# Designing a minibinder against a thioredoxin-like fold protein

The target is a thioredoxin-like fold domain-containing protein from Gammaproteobacteria, possibly just one domain of it. Its binding site combines a largely hydrophobic helical face with two neighbouring loops.

Target sequence: MSDLIEIYSASHCPHCSAATERIRDWLADVDFELQRHNVLDDIDRAVVLGIRQTPALVINGRLVHQGPITEKHLQRLLTQQPWRD

Starting 75-residue binder: SSLDEEAEAYAKFFLRLRMKALGVSGSEEEFIKRGSTEELVKEFRRIAKRMMDPETADRYARKFAEMVERIKAEG

Backbone model:
Amino acid sequence: MSDLIEIYSASHCPHCSAATERIRDWLADVDFELQRHNVLDDIDRAVVLGIRQTPALVINGRLVHQGPITEKHLQRLLTQQPWRD
Amino acid sequence: SSLDEEAEAYAKFFLRLRMKALGVSGSEEEFIKRGSTEELVKEFRRIAKRMMDPETADRYARKFAEMVERIKAEG
């Protein structure tokens, strides 16, 4: 079963496009499903997840990172895979 | 949605986020009336700057402050 990666963004988010492209490149060789969401499309969901910064990265329903996403962050997440504990 | 609709949606998002953090239920208007305008707007601006560019964050914070002042004046 592939993992589900959700990227939460906001309108006018300066780091969200770069984060999306980095994750898409990261997923090119990995079995993931990618979804993009605006926090305003489901405010209750975003509040329950605890999103206070964008971009926010949610994997299999777990908030694993929020704020700008660097390649170091993605490499660490791929190695540690905290959502698979 | 227009920019004014987005600003209002972010105000709702912020208020629900803040009320959840404080463990407060009930109406957003009552929450606004009980709080310090200065502290509400300061916290709104802090969160908005983590989600959007500074110019938009400042514009949405000004609209939020106007809404807070209007609600307090009515009550």

All structures and binding effects described here were computed, and none was measured.

The binder's helix 1 lay along the target's helical stretch, Val39 to Val48. Helix 3 met the target's Ile51–Thr54 loop, while the following turn and helix 4 met the loop carrying target His12. Each design added mutations to the template, meaning the best binder so far.

## p.Leu17Ser, p.Arg50Gly and p.Thr56His

This design came out ahead in the prediction and became the template. In helix 4, His56 kept threonine's packing against target His12 and added a hydrogen bond through its ring. In helix 3, Gly50 gave up contact with target Gln53 but retained the backbone hydrogen bond to Thr54. Ser17 in helix 1 lost most of leucine's packing, while binder Ile47 gained contact with target Arg52. No single mutation could be credited.

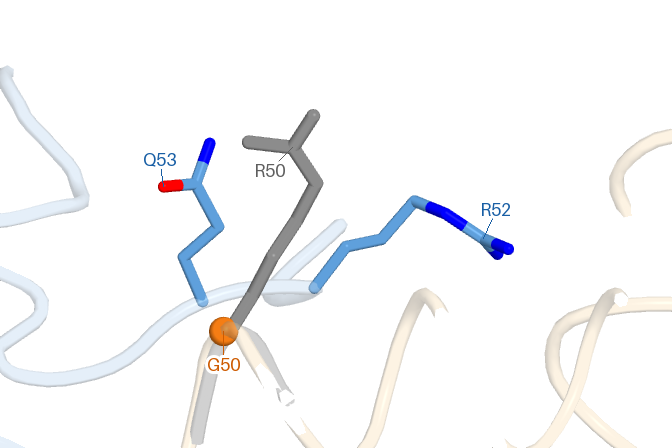
p.Arg50Gly beside target Arg52 and Gln53, with the old side chain gray, the new one orange and target residues blue. Throughout, dashed lines are the polar contacts of just the one model drawn; the text counts only contacts that most of the models share.

## p.Lys12Pro, p.Phe13Arg and p.Ser17Asp

These helix 1 mutations were predicted to be very harmful. Phe13 had nestled among target Val39, Ile43, Ala46 and Val47, whereas arginine bonded to the backbone of target Asp41 in a shifted pose. Pro12 lost lysine's contact with target Ile43, which Asp17 now touched. Charge at a greasy patch and proline within a helix were both plausible causes.

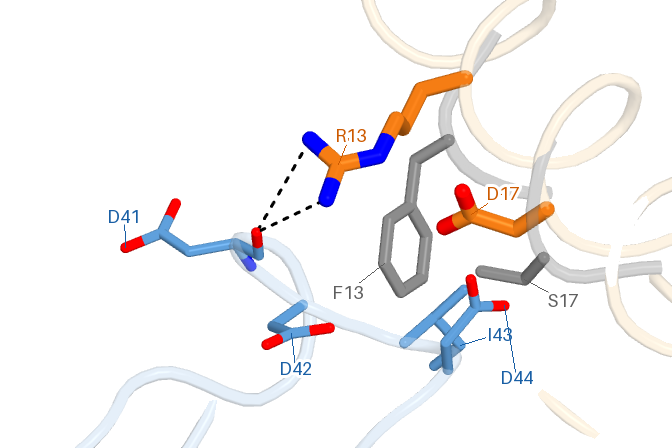
p.Phe13Arg and p.Ser17Asp near target Asp41, Asp42, Ile43 and Asp44, with the old binder overlaid on the new pose.

## p.Glu6Arg, p.Phe13Trp and p.Arg46Lys

The prediction put this design far behind. Trp13 reached the target's Ile51–Gln53 stretch but left Ala46 and Val47, and binder Gly50 lost its backbone bond, suggesting that the larger ring crowded helix 3. Arg6 in helix 1 traded hydrogen bonds to target Ser11 and His12 for packing on Leu40. Neither residue at binder position 46 made steady contact.

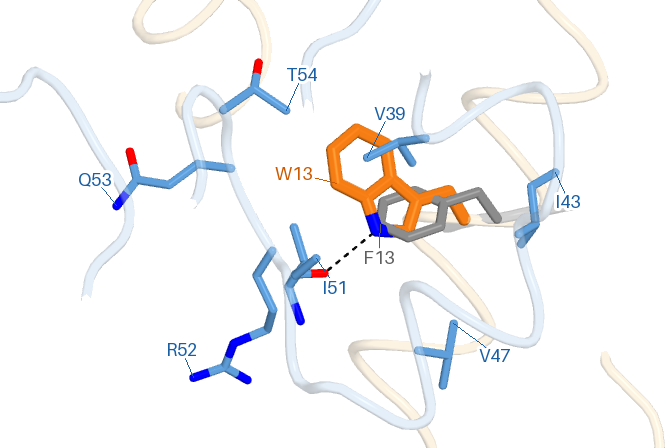
p.Phe13Trp among target Val39, Ile43, Val47 and Ile51 to Thr54.

## p.Arg16Gln, p.Gly50Thr and p.Tyr60Lys

Together these were predicted to do considerable harm. Neutral Gln16 in helix 1 could not keep arginine's salt bridge to target Asp44. Thr50 bonded to target Gln53 instead of the Thr54 backbone, and its branched side chain may have fitted poorly. Lys60 in helix 4, like tyrosine, only grazed target His12.

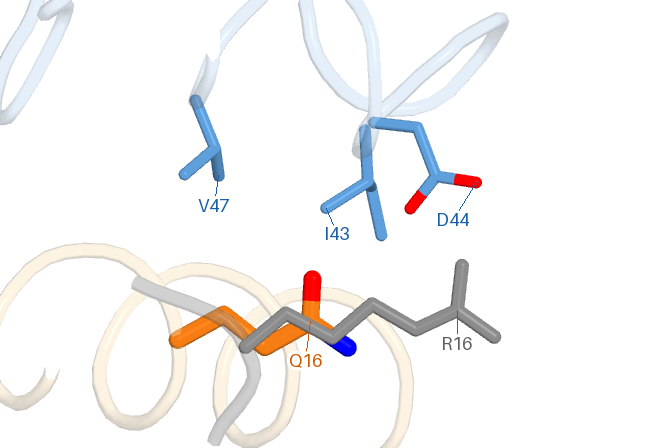
p.Arg16Gln with target Ile43, Asp44 and Val47.

## p.Glu6Ile, p.Ile47Leu and p.His56Arg

This combination was predicted to be harmless but no improvement, so the template stayed. Ile6 could not make glutamate's hydrogen bonds, and binder Met51 and Asp53 each lost a backbone bond. However, Leu47 still packed on target Arg52, Arg56 preserved both interactions with target His12, and binder Tyr60 gained a bond there, perhaps compensating.

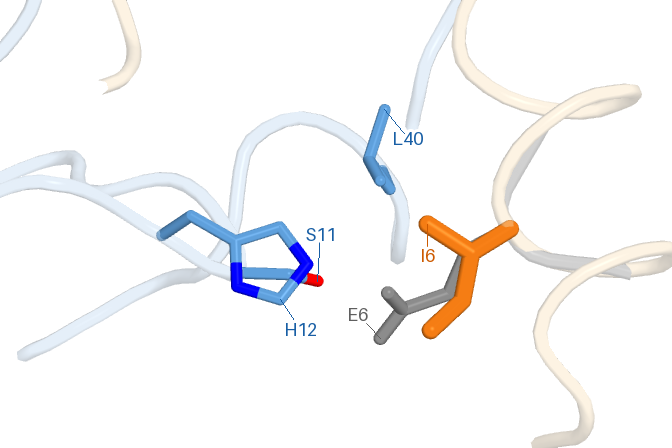
p.Glu6Ile near target Ser11, His12 and Leu40.

## p.Lys20Ala, p.Asp53Ser and p.Tyr60Arg

Here the design fell behind in the prediction. Short Ala20 in helix 1 hardly reached target Val47, where lysine had packed, and binder Glu6 lost its bond to target His12. Ser53 in the turn kept its backbone bond to that histidine, and Arg60 remained peripheral. The lost contacts may have accounted for the decline.

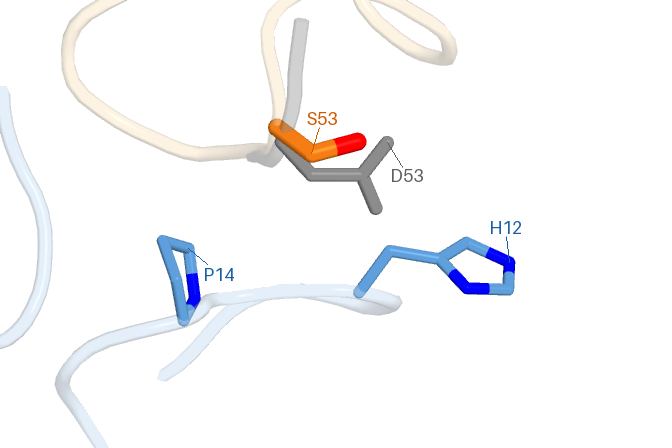
p.Asp53Ser beside target His12 and Pro14.

## p.Tyr10Glu, p.Asp53Ser and p.His56Lys

The predicted effect was severely harmful, and no reliable binding mode emerged. In the template, Tyr10 in helix 1 had packed on target Ala10 and Leu40 and bonded to the Ser11 backbone, while Asp53 and His56 held target His12. Changing both sides of that loop's cradle may have been too much.

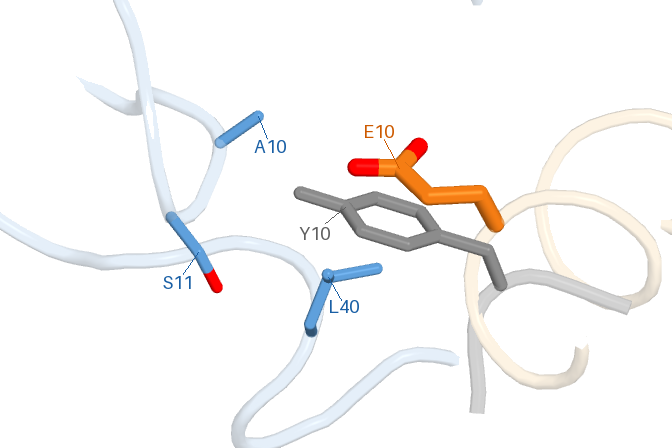
p.Tyr10Glu with target Ala10, Ser11 and Leu40.

## p.Glu6Trp, p.Lys20Arg and p.Met51Tyr

This design came out well behind in the prediction. Met51, at the end of helix 3, had packed on target Ala10, Val39 and Arg52 to Thr54. Tyrosine bonded to the backbone of target Ile51 and Arg52 but lost Val39 and the Thr54 bond, possibly because a rigid ring adapts less readily. Trp6 replaced hydrogen bonding with packing on target Ser11, and Arg20 kept contact with target Val47.

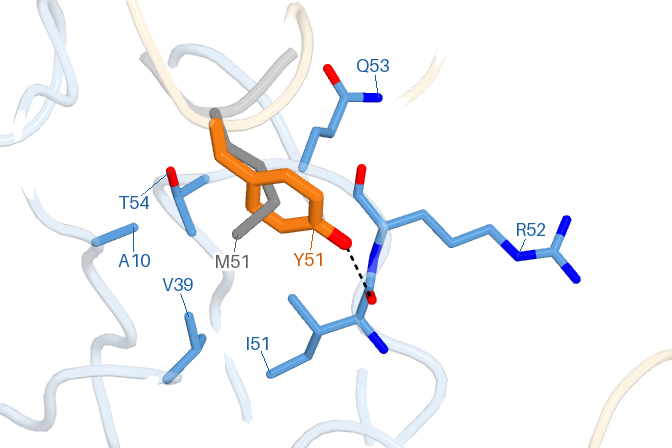
p.Met51Tyr among target Ala10, Val39 and Ile51 to Thr54.

## p.Glu6Asp, p.Ser17Ala and p.Gly50Asp

These mutations were predicted to be harmful. Asp6, one carbon shorter than glutamate, lost the bonds to target Ser11 and His12 and rested on Leu40. Ala17 stayed marginal. Asp50 kept its backbone bond and touched target Gln53, but binder Ile47 left target Arg52, hinting that helix 3 sat less snugly.

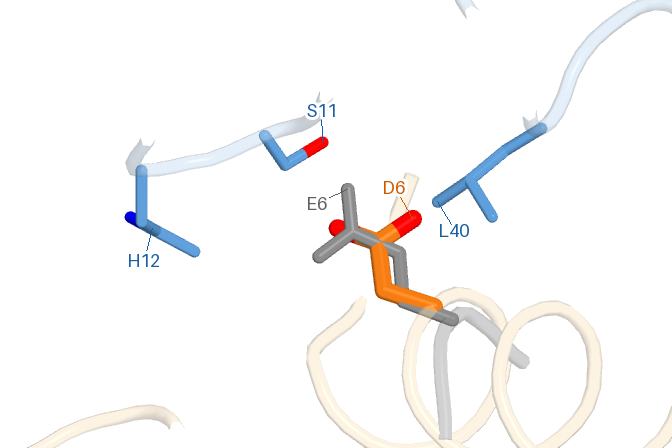
p.Glu6Asp near target Ser11, His12 and Leu40.

## p.Ala9Leu, p.Tyr10Glu and p.Met52Ala

The prediction left this design level with the template, which was retained. Glu10 kept only the contact with target Leu40, and Ala52 in the turn lost most of methionine's packing on target His12. Larger Leu9 in helix 1 reached target Ile43 as well as Leu40, possibly offsetting those losses. Glu10 was therefore tolerable in at least one setting.

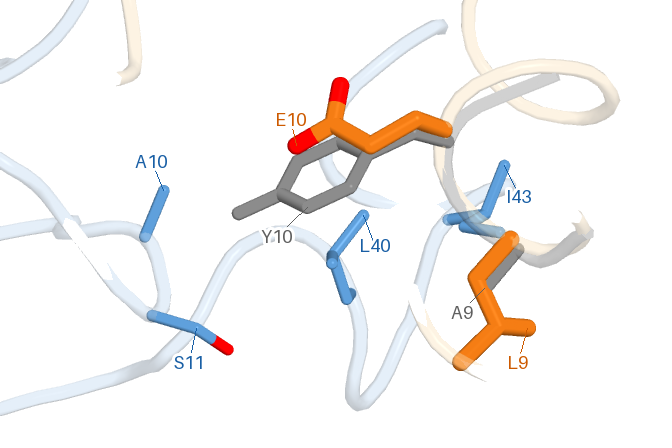
p.Tyr10Glu and p.Ala9Leu with target Ala10, Ser11, Leu40 and Ile43.

## p.Tyr10Arg, p.Phe13Val and p.Ile47Thr

Heavy harm was predicted, with the binder finding no dependable placement. Three packing residues had changed at once: Tyr10 against target Leu40, Phe13 in the hydrophobic patch and Ile47 against target Arg52. Valine was probably too short to replace the ring, and the other two mutations added polarity.

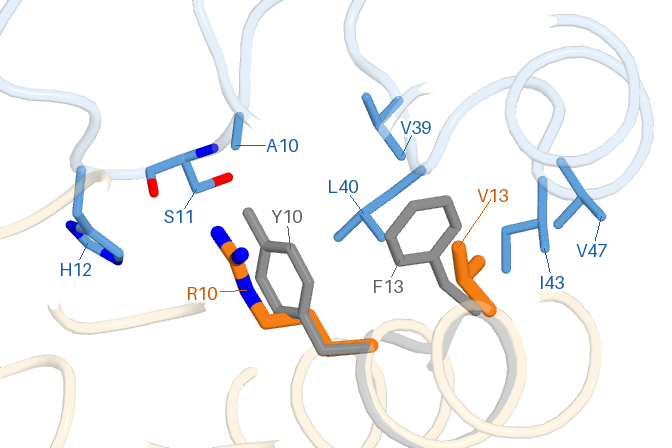
p.Phe13Val and p.Tyr10Arg, overlaid on the earlier design's pose, near target Ala10 to His12, Val39, Leu40, Ile43 and Val47.

## p.Ala9Arg, p.Arg46Gln and p.Met51His

This trio trailed by a wide margin in the prediction. His51 still bonded to the target's Arg52–Thr54 stretch but no longer touched Ala10 or Val39, and binder Tyr10 lost its hold on target Ala10 and Ser11. A polar ring seemed a poor stand-in for methionine. Arg9 only brushed target Leu40, where alanine had packed, and Gln46 made no lasting contact.

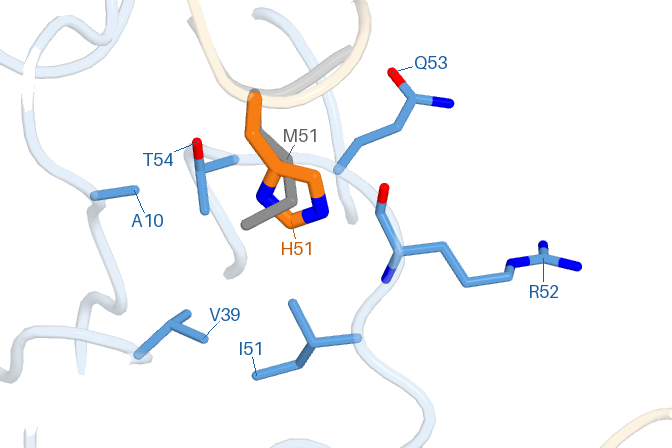
p.Met51His among target Ala10, Val39 and Ile51 to Thr54.

## p.Ala9Glu, p.Phe13Met and p.Arg16Leu

These changes were predicted to be harmless, though without gain, and were not carried forward. Met13 covered less than phenylalanine but kept hydrophobic contact with target Val39 and Ile43. Leu16 exchanged the salt bridge for packing on target Val47, perhaps covering what Met13 had vacated. Glu9, like alanine, lay against target Leu40.

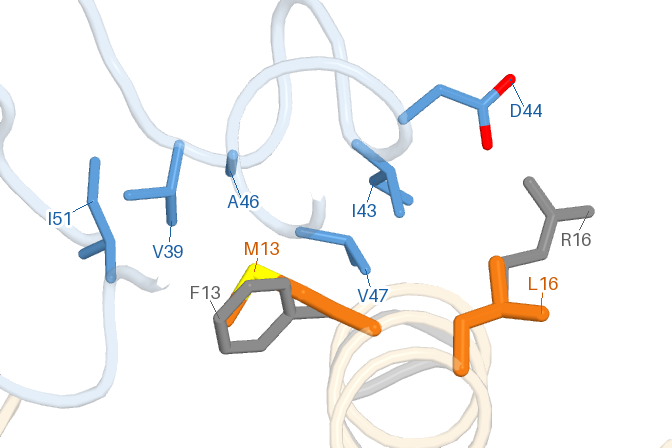
p.Phe13Met and p.Arg16Leu with target Val39, Ile43, Asp44, Ala46, Val47 and Ile51.

## p.Phe13Lys, p.Gly50Thr and p.Met51Asn

In the prediction this design dropped far behind, and its position on the target was uncertain. Phe13 and Met51 had both packed on target Val39, and their charged and polar replacements probably suited that surface badly. Thr50 also added bulk where glycine had bonded to target Thr54.

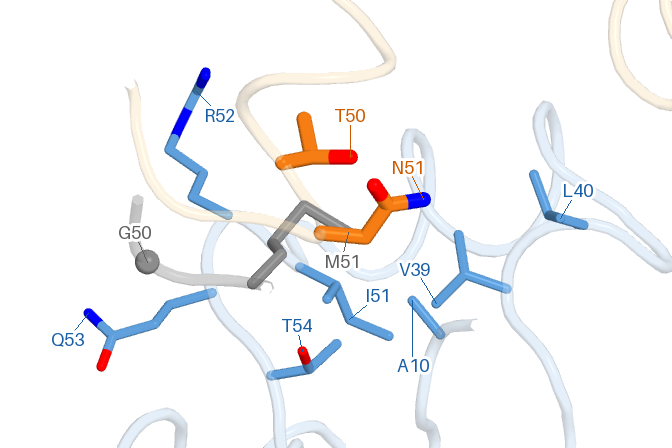
p.Met51Asn and p.Gly50Thr near target Ala10, Val39, Leu40 and Ile51 to Thr54.

## p.Ala9Lys, p.Tyr10Phe and p.Tyr60His

This set was predicted to be helpful and became the new template. Lys9 and Phe10 both kept packing on target Leu40, but phenylalanine lost tyrosine's Ala10 contact and, lacking a hydroxyl, the Ser11 bond. His60 no longer grazed the target. Binder Met51 gained target Ile51 while leaving Ala10 and Val39. These contacts did not readily explain the improvement.

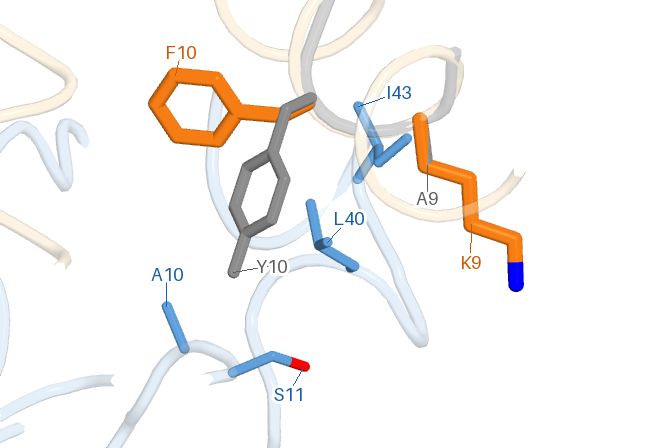
p.Tyr10Phe and p.Ala9Lys with target Ala10, Ser11, Leu40 and Ile43.

## p.Glu6Met, p.Ser17Glu and p.Met51Gln

The result was predicted to be strongly harmful, with no trustworthy docking arrangement. Met6 could not reproduce glutamate's bond to target His12, and Glu17 introduced charge where serine had skirted target Val47 and Ile51. Glutamine is about as long as methionine, so its polarity may have disturbed the packing on the target's Ile51–Thr54 loop.

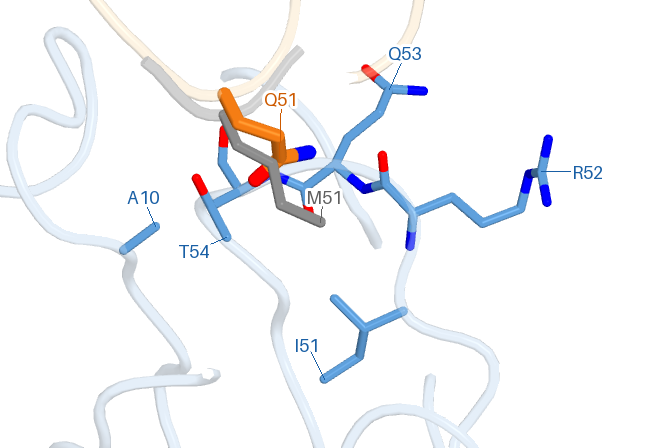
p.Met51Gln, overlaid on the earlier design's pose, beside target Ala10 and Ile51 to Thr54.

## The resulting binder

The best design carried p.Ala9Lys, p.Tyr10Phe, p.Leu17Ser, p.Arg50Gly, p.Thr56His and p.Tyr60His. It came out ahead of the starting binder in the prediction, with a confidently modelled interface.

Final sequence: SSLDEEAEKFAKFFLRSRMKALGVSGSEEEFIKRGSTEELVKEFRRIAKGMMDPEHADRHARKFAEMVERIKAEG

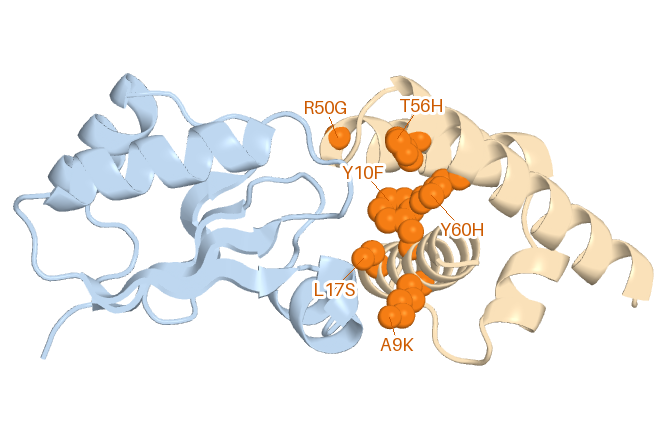
The whole final complex, with the target pale blue, the binder pale orange and side chains differing from the start shown as orange spheres.

## What this target wants from a binder

Because mutations always came in groups, these preferences are inferences. The predictions favored two hydrophobic anchors on the binder: Phe13 against target Val39, Ile43, Ala46 and Val47, and Met51 along the Ile51–Thr54 loop. Methionine was the only replacement tolerated at position 13, and every design replacing Met51 fell far behind.

Around these anchors, the predictions favored binder Phe10 and Lys9 against target Leu40, isoleucine or leucine at position 47 against target Arg52, and Gly50 bonding to the Thr54 backbone. Binder Arg16 paired with target Asp44, although leucine also served in one combination. Target His12 was best surrounded by binder Glu6, Met52, Asp53 and a hydrogen-bonding residue at position 56, histidine or arginine.

The predictions argued against charged, small or oversized residues at binder position 13, polar or aromatic ones at 51, threonine or aspartate at 50, acids at 17 and proline within helix 1.